# Mutating a nanobody against an AlpA family phage regulator

The target was an AlpA family phage regulatory protein from Luteimonas, possibly a single domain of it: MFHRDLPIEGKIRFQTIKRVTGTESRSTIWRWEQAGKFPKSTRITPRMTVWDAAEVREWLADPVGWAKNGASTEVL

The starting binder was a nanobody: DVQLVESGGGLVHPGGSLRLSCAASGRTDSIFAMGWFRQAPGKDREFVAAIVWLSDKTYYADSVQGRFTISRDNDKNSVYLQMNSLKPEDTAVYYCAAARSASFGLRPEDFDYWGRGTQVTVSS

In silico complex, binder last:
């Protein structure tokens, strides 16, 4: 059901995020993260940023309504 | 670079059903979501239903919730709109639309590609 590049769990990198979201822009993803509209990334080294695959799967299950809590979906 | 072709429109009596189809061709590997909008004479184009391609999450306008069902074929780049319990208020040109990338709204401006539309008329 889900895209082959999006595993059920584990860490994924920006190349997978681009495929899943359809955006090429890291700055767009960062804006979404800061606005609470996309799962937050983690920098595991100074040069490597990852996302949790399970969280991205949760986001894909309801991109319009996704939020860590109800308050985020009620803003704006 | 994505072409959308609607079919299945027509004339039906109130309470009847129609099934709309939309076939996507071209660069379909870049589709994030597909959906249906409609426009009645003298009105703005309004959201009807959408489906997120990778997760199959569906969204519906309140006015069609429970009567319309959006679905897709896993093996084809096609979406369908099953329209049941049709009312005269459902009369409109129905447009298939596709979004290349994620967005957080279901407005016409959130969709990048549009079909030419198919007429649905619900009348006695």
């Amino acid at each position: 059901m889900f895209h082959r590049d999006l595993p059920i769990e584990g860490k994924i990198r920006f190349q997978t995020i681009k495929r899943v979201t359809g955006t090429e822009s890291r700055s767009t993803i960062w804006r979404w993260e800061q606005a609470g509209k996309f799962p937050k990334s983690t920098r595991i080294t100074p040069r490597m940023t990852v996302w949790d695959a399970a969280e991205v799967r949760e986001w894909l299950a309801d991109p319009v309504g996704w939020a860590k809590n109800g308050a985020s979906t009620e803003v704006l | 670079d994505v072409q959308l072709v609607e079919s299945g429109g027509g004339l039906v009596h109130p309470g009847g059903s129609l099934r709309l189809s939309c076939a996507a061709s071209g660069r379909t590997d870049s589709i994030f979501a597909m959906g249906w909008f409609r426009q009645a004479p003298g009105k703005d184009r309004e959201f009807v239903a959408a489906i997120v391609w990778l997760s199959d999450k569906t969204y519906y306008a309140d006015s069609v919730q429970g009567r319309f069902t959006i679905s897709r074929d896993n093996d084809k780049n096609s979406v369908y709109l099953q329209m049941n319990s049709l009312k005269p208020e459902d009369t409109a040109v129905y447009y298939c639309a596709a979004a290349r990338s994620a967005s957080f709204g279901l407005r016409p401006e959130d969709f990048d590609y549009w079909g030419r539309g198919t007429q649905v008329t619900v009348s006695s």

The site was a largely helical patch, where target Trp32, Trp59, Leu60, Pro63 and Val64 offered nonpolar surface, bordered by Thr21, Gly22, Lys37 and Asp62. The nanobody reached it through Phe32 in CDR1, positions 52 to 59 in CDR2, and positions 101 to 106 in CDR3. Numbering runs sequentially along each chain, without an antibody scheme.

All structures and binding effects here were predicted by a model, and none was measured. Each candidate was made from the running best and compared with it.

## Phe32Val and Ala102Tyr

Binder Phe32 lay against target Thr21, Trp59 and Pro63. Binder Ala102 touched target Thr21, Trp32 and Trp59, with a backbone-to-backbone hydrogen bond to Thr21.

The modelled interface deteriorated sharply, and the nanobody could not be placed reliably. Valine may have left a gap, or tyrosine may have crowded a spot suited to alanine.

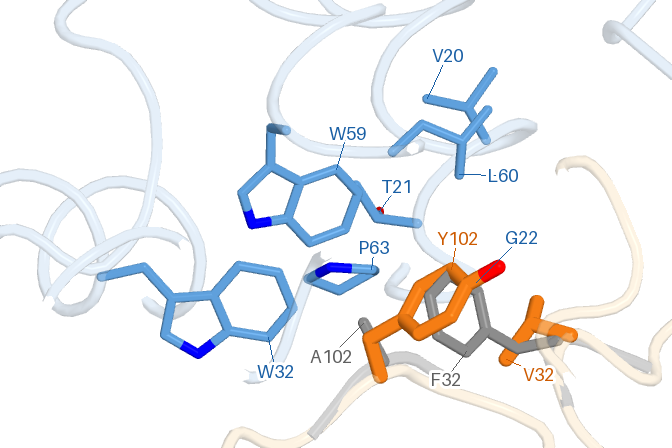
Ala102Tyr and Phe32Val near target Thr21, Trp32, Trp59 and Pro63, with old side chains gray, new ones orange and target residues blue. Here and below, any dashes link polar atoms that lie close in one sampled model; the text counts only contacts that most of the models share.

## Ser55Asp and Phe104Met

Binder Ser55 hydrogen-bonded to the backbone of target Leu60, while binder Phe104 rested against target Trp32, Lys37 and Trp59.

This pair left the modelled interface far poorer, with no dependable pose. Aspartate cannot normally donate a hydrogen bond as serine does, and methionine lacks a flat ring to set against tryptophans. Either could have mattered.

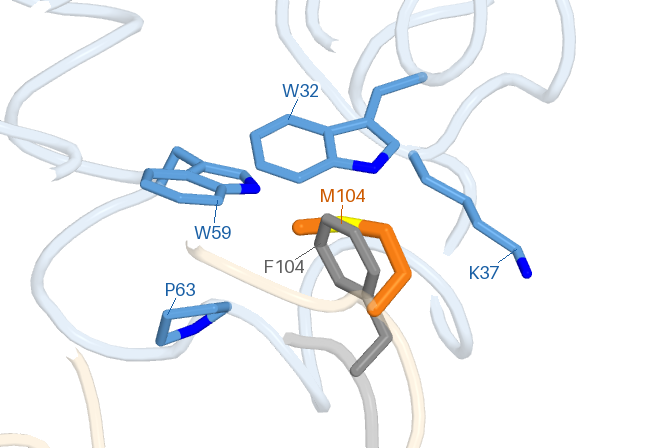
Phe104Met beside target Trp32, Lys37 and Trp59.

## Ser55Arg, Arg100Ile and Phe104Trp

The same serine and phenylalanine changed, together with binder Arg100, which only grazed target Thr21 and Gly22.

A large deterioration followed in the modelled interface, and the pose became uncertain. Arginine and tryptophan may have needed more room than positions 55 and 104 offered.

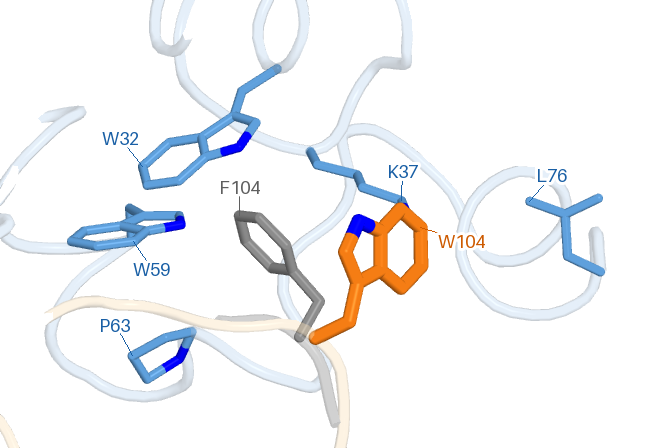
Phe104Trp, laid onto the earlier design's pose, near target Trp32, Lys37 and Trp59.

## Val52Lys, Lys57Phe and Ser103Glu

Binder Val52 touched target Pro63, binder Lys57 lay along target Ala61 and Asp62, and binder Ser103 brushed target Val64.

The modelled interface deteriorated badly, leaving no trustworthy placement. Plausible costs included putting charges beside nonpolar surface and removing a positive charge near target Asp62.

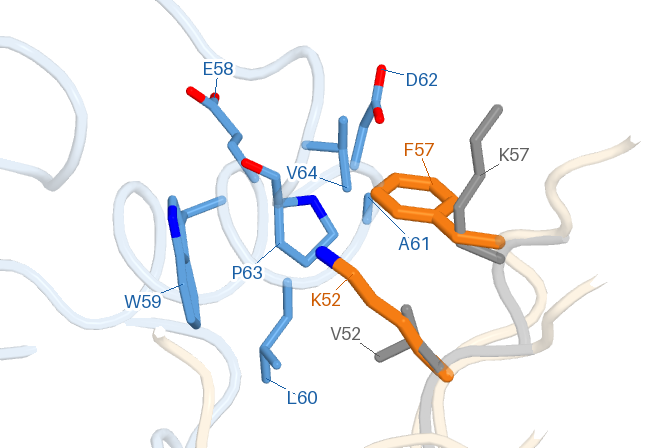
Lys57Phe and Val52Lys, laid onto the earlier design's pose, near target Ala61, Asp62 and Pro63.

## Tyr59Leu and Phe104His

Binder Tyr59 hydrogen-bonded to target Asp62 and the backbone of target Val64, and also leaned on that valine. Binder Phe104 faced the target's tryptophans and Lys37.

Here the modelled interface fared much worse, and no convincing pose emerged. Leucine cannot make tyrosine's side-chain hydrogen bonds, and the smaller, more polar histidine probably covered the tryptophans less well.

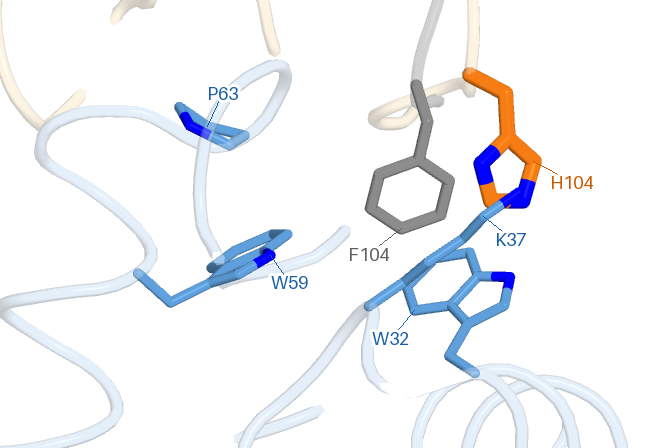
Phe104His, laid onto the earlier design's pose, near target Trp32, Lys37 and Trp59.

## Leu54Ile and Arg100Leu

Binder Leu54 sat against target His3, Val20 and Leu60, while binder Arg100 skimmed target Thr21 and Gly22.

The modelled interface deteriorated. Both new residues kept their predecessors' partners, but binder Ser101 lost target Gly22, and binder Ala102 no longer packed against target Thr21. A small shift in CDR3 may have been responsible.

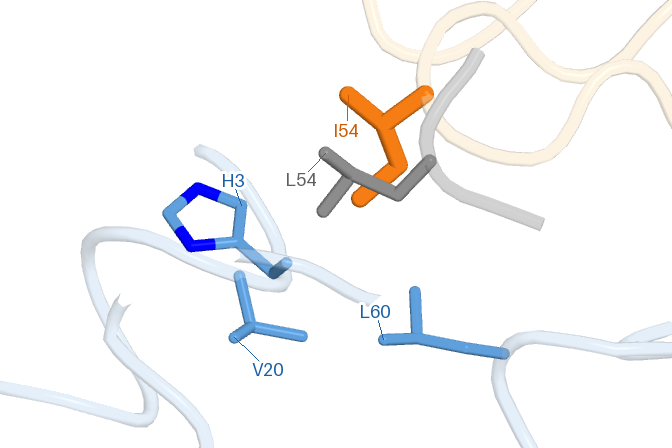
Leu54Ile beside target His3, Val20 and Leu60.

## Leu54Met, Ser55Lys and Phe104Asp

Binder Leu54 and Ser55 both met target Leu60, the serine through a hydrogen bond. Binder Phe104 covered target Trp32, Lys37 and Trp59.

The result was a steep decline in the modelled interface, with the pose unresolved. Aspartate against tryptophans was a likely liability, despite the nearby target lysine, and the serine's bond may also have been missed.

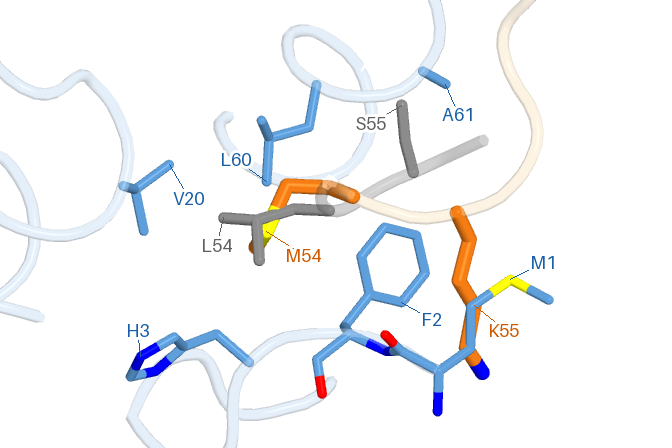
Leu54Met and Ser55Lys, laid onto the earlier design's pose, near target His3, Val20, Leu60 and Ala61.

## Phe32Met and Ser101Gln

Binder Phe32 touched target Thr21, Trp59 and Pro63, and binder Ser101 lay against target Gly22.

The modelled interface deteriorated heavily, and the prediction settled on no reliable arrangement. Flexible methionine may have been a poor substitute for the ring, although glutamine's part could not be separated.

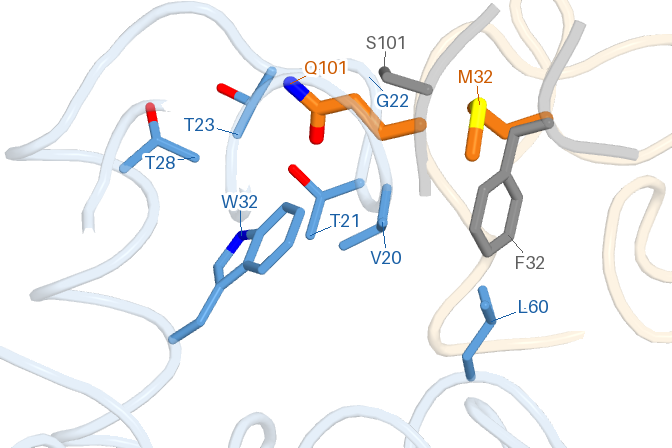
Phe32Met and Ser101Gln near target Thr21, Gly22 and Leu60.

## Ser101Arg, Ser103His and Phe104Tyr

In the binder's CDR3, Ser101 met target Gly22, Ser103 hardly reached target Val64, and Phe104 contacted target Trp32, Lys37 and Trp59.

The modelled interface improved, and this candidate became the running best. Arg101 kept target Gly22, and His103 reached target Trp32. Tyr104 retained target Trp32 and Lys37 while exchanging Trp59 for Pro63 and Ala67.

Elsewhere, binder Leu54 gained target Met1, and binder Ser55 hydrogen-bonded to the backbone of target Ala61. Binder Phe32 lost target Thr21 and Trp59, and binder Val52 loosened from target Pro63. Broader coverage by CDR3 probably helped, but no single mutation could take the credit.

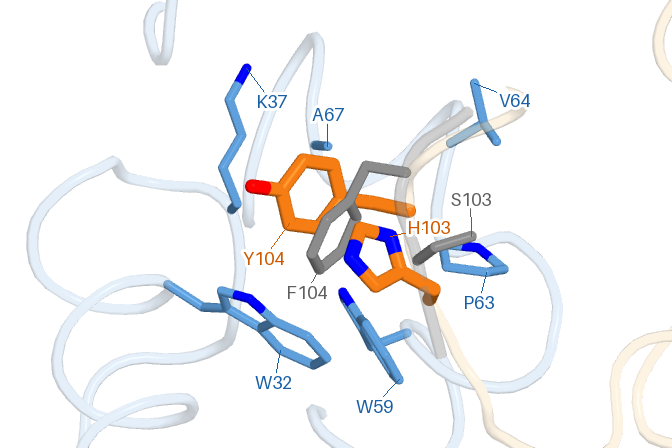
Phe104Tyr and Ser103His near target Trp32, Lys37, Pro63 and Ala67.

## Ala33Ile and Val52Ile

Binder Ala33 had no consistent target contact, and binder Val52 now only brushed target Leu60, Ala61 and Pro63.

With both isoleucines, the modelled interface improved, giving a new running best. Ile52 rested on target Pro63, suggesting that its extra carbon closed a gap. Ile33 made no steady contact, so any contribution from it was presumably indirect.

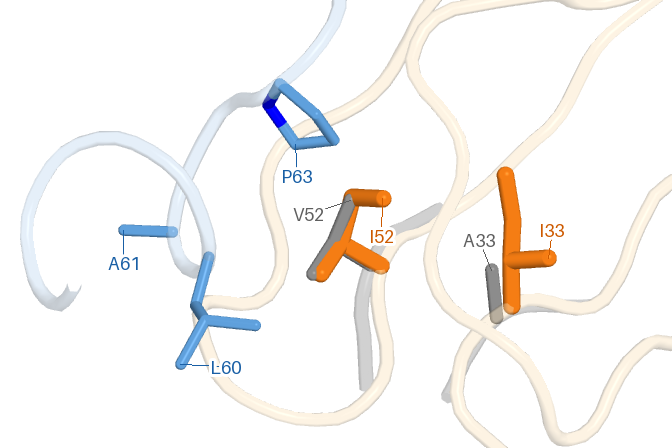
Val52Ile and Ala33Ile near target Leu60, Ala61 and Pro63.

## Ile52Met and Tyr104Val

Binder Ile52 touched target Pro63, and binder Tyr104 spanned target Trp32, Lys37, Pro63 and Ala67.

The modelled interface suffered a large setback. Met52 kept the proline, but Val104 touched target Trp32, Lys37 and Trp59 without reaching Pro63 or Ala67. Binder Phe32 also lost target Leu60, and binder His103 lost target Trp32. Valine was probably too short to bridge the patch.

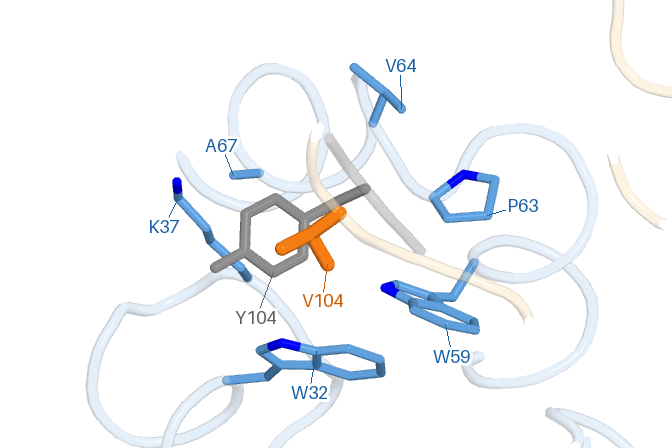
Tyr104Val near target Trp32, Lys37, Trp59, Pro63 and Ala67.

## Arg101Gly and Tyr104Phe

Binder Arg101 lay against target Gly22, while binder Tyr104 stretched from target Trp32 and Lys37 to Pro63 and Ala67.

The modelled interface deteriorated greatly. Phe104 kept all of tyrosine's partners, whereas Gly101 lost target Gly22 and only grazed Thr21. That lost contact or a more flexible loop may have been the cause, though the missing hydroxyl could not be excluded.

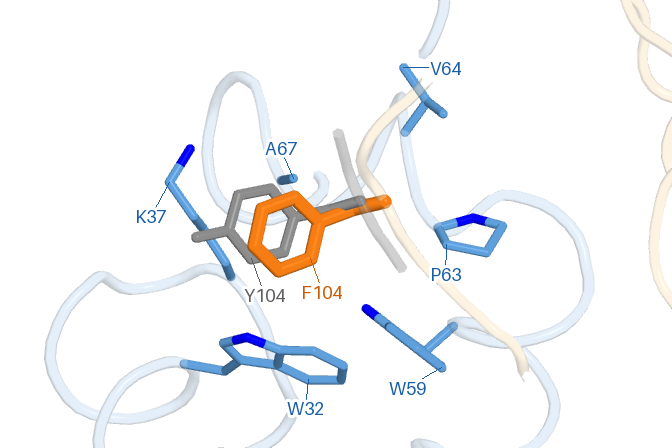
Tyr104Phe near target Trp32, Lys37, Pro63 and Ala67.

## Gly105Leu and Asp110Glu

Neither Gly105 nor Asp110, both in the binder's CDR3, made steady contact with the target.

The modelled interface improved, and the pair joined the running best. The new residues made no steady contact either, so contacts did not explain the gain. Replacing glycine might have restrained the loop.

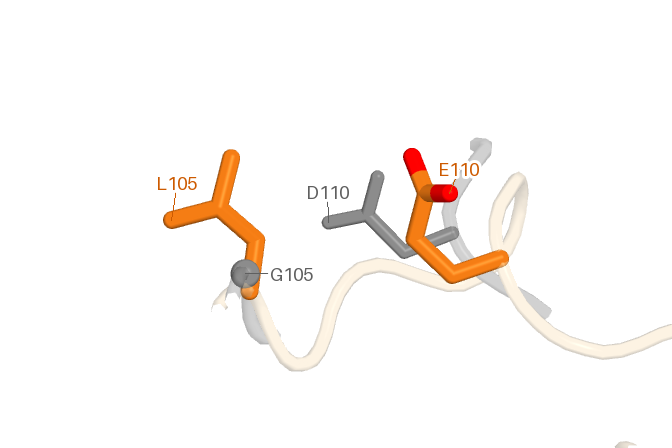
Gly105Leu and Asp110Glu, with no target residue close enough to be drawn.

## Phe32Ser and Ile52Thr

Binder Phe32 and Ile52 shared target Pro63, and the phenylalanine also touched target Leu60.

Together these mutations made the modelled interface far worse. Ser32 had no lasting contact, and Thr52 merely brushed target Ala61. Withdrawing both nonpolar side chains from the proline was the likely cost.

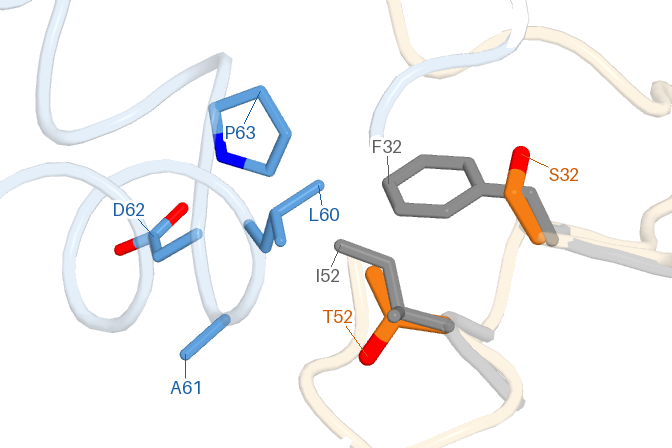
Ile52Thr and Phe32Ser near target Leu60, Ala61 and Pro63.

## Ile52Ser and Leu54Phe

Binder Ile52 rested on target Pro63, and binder Leu54 on target Met1.

The modelled interface was essentially unchanged, so the running best stayed. Ser52 made no steady contact, but Phe54 met target Arg4, Leu60 and Ala61. Target Arg4 also gained contact with binder Phe32 and a hydrogen bond to the backbone of binder Arg100. These additions may have offset the loss at position 52.

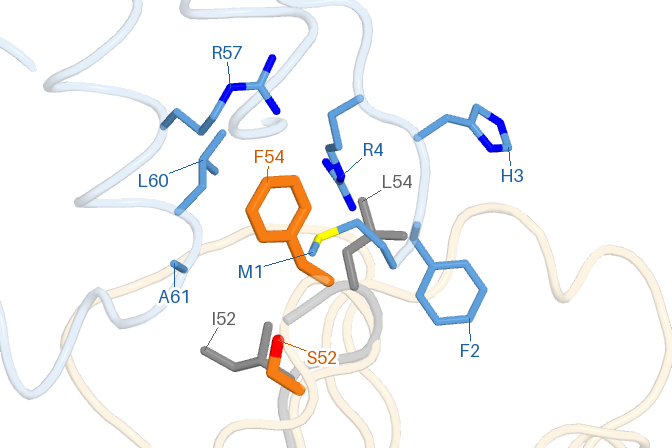
Leu54Phe and Ile52Ser near target Arg4, Leu60 and Ala61.

## Ser55Pro and Arg101Tyr

Binder Ser55 touched target Ala61 and hydrogen-bonded to its backbone, while binder Arg101 met target Gly22.

A severe deterioration appeared in the modelled interface. Pro55 and Tyr101 kept those neighbours, but the hydrogen bond vanished and binder Leu54 lost target Met1. Proline has no hydroxyl and may also have reshaped CDR2.

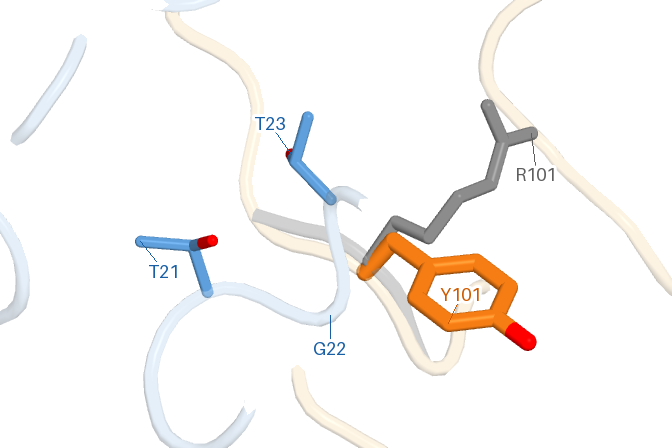
Arg101Tyr beside target Thr21, Gly22 and Thr23.

## Phe32Tyr, Lys57His and Tyr59Phe

Binder Phe32 covered target Leu60 and Pro63. Binder Lys57 and Tyr59 both touched target Asp62, with the tyrosine hydrogen-bonding to it and also contacting target Val64.

The modelled interface deteriorated by a wide margin. Tyr32 added a hydrogen bond to the backbone of target Leu60, and His57 stayed beside Asp62. However, Phe59 kept only target Val64, and binder Leu54 lost target Met1. Depriving the aspartate of a hydrogen bond and a positive neighbour probably outweighed the new bond.

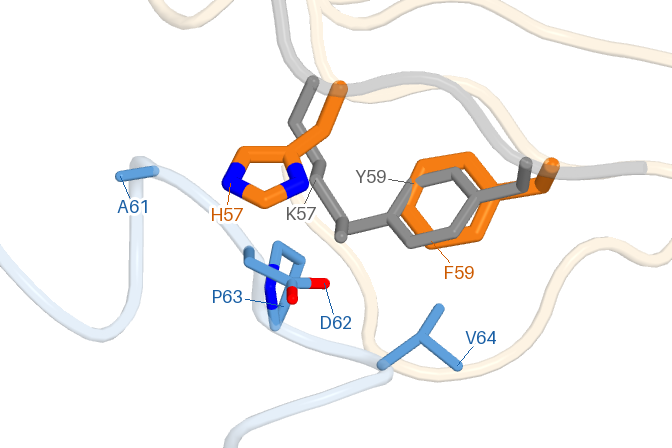
Tyr59Phe and Lys57His near target Asp62 and Val64.

## Ser55Gly and His103Pro

Binder Ser55 hydrogen-bonded to the backbone of target Ala61, and binder His103 leaned on target Trp32.

Much poorer was the modelled interface this time, with no credible pose. The mutations removed a hydroxyl and an aromatic ring, and either could also have altered its loop's shape.

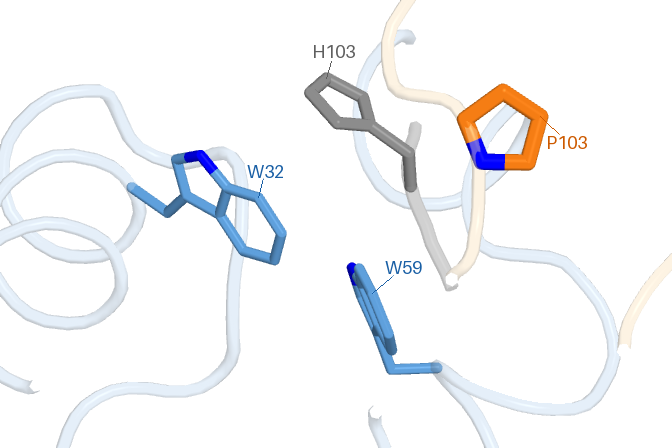
His103Pro, laid onto the earlier design's pose, near target Trp32 and Trp59.

## Leu54Val and Arg101Trp

Binder Leu54 touched target Met1, and binder Arg101 touched target Gly22.

The modelled interface deteriorated steeply. Val54 moved to target His3, Trp101 contacted target Thr21 and Gly22, and binder Phe32 gained target Phe2. The contacts did not clearly explain the decline, although arginine may have suited this edge better than a bulky ring.

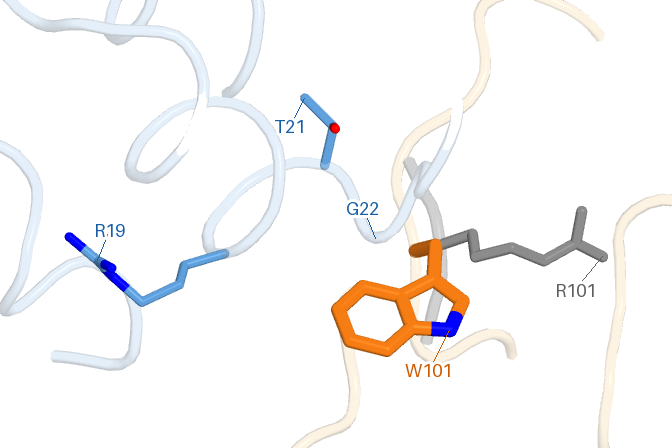
Arg101Trp beside target Arg19, Thr21 and Gly22.

## What this target wanted

The best design carried Ala33Ile, Val52Ile, Ser101Arg, Ser103His, Phe104Tyr, Gly105Leu and Asp110Glu. Its modelled interface was greatly improved over the start and was predicted with confidence.

Its sequence was: DVQLVESGGGLVHPGGSLRLSCAASGRTDSIFIMGWFRQAPGKDREFVAAIIWLSDKTYYADSVQGRFTISRDNDKNSVYLQMNSLKPEDTAVYYCAAARRAHYLLRPEEFDYWGRGTQVTVSS

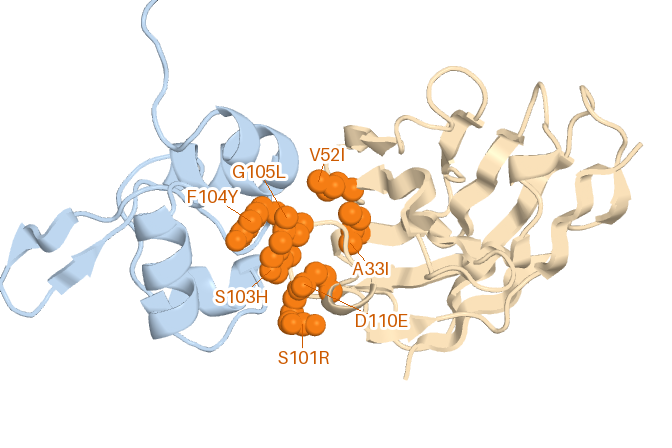
The whole final complex, with the target pale blue, the binder pale orange and side chains that differ from the start as orange spheres.

Because mutations always came in groups, preferences at single positions remained inferences. The predictions favored nonpolar cover for target Pro63, supplied by binder Phe32, Ile52 and Tyr104, with binder Leu54 against target Met1 and binder Leu106 against target Val64. Serine at binder position 52 was tolerated alongside Phe54, which made new contacts.

In CDR3, they favored Arg101 against target Gly22, a small Ala102 bonded through its backbone to target Thr21, and the rings of His103 and Tyr104 against target Trp32. In CDR2, they favored Ser55 bonded to the target backbone, with Lys57 and the hydroxyl of Tyr59 beside target Asp62. Binder Ile33, Leu105 and Glu110 accompanied gains without steady target contact.

The predictions argued against replacing binder Phe32, Ser55 or Tyr59, against large rings or glycine at position 101, and against small, charged or oversized side chains at position 104.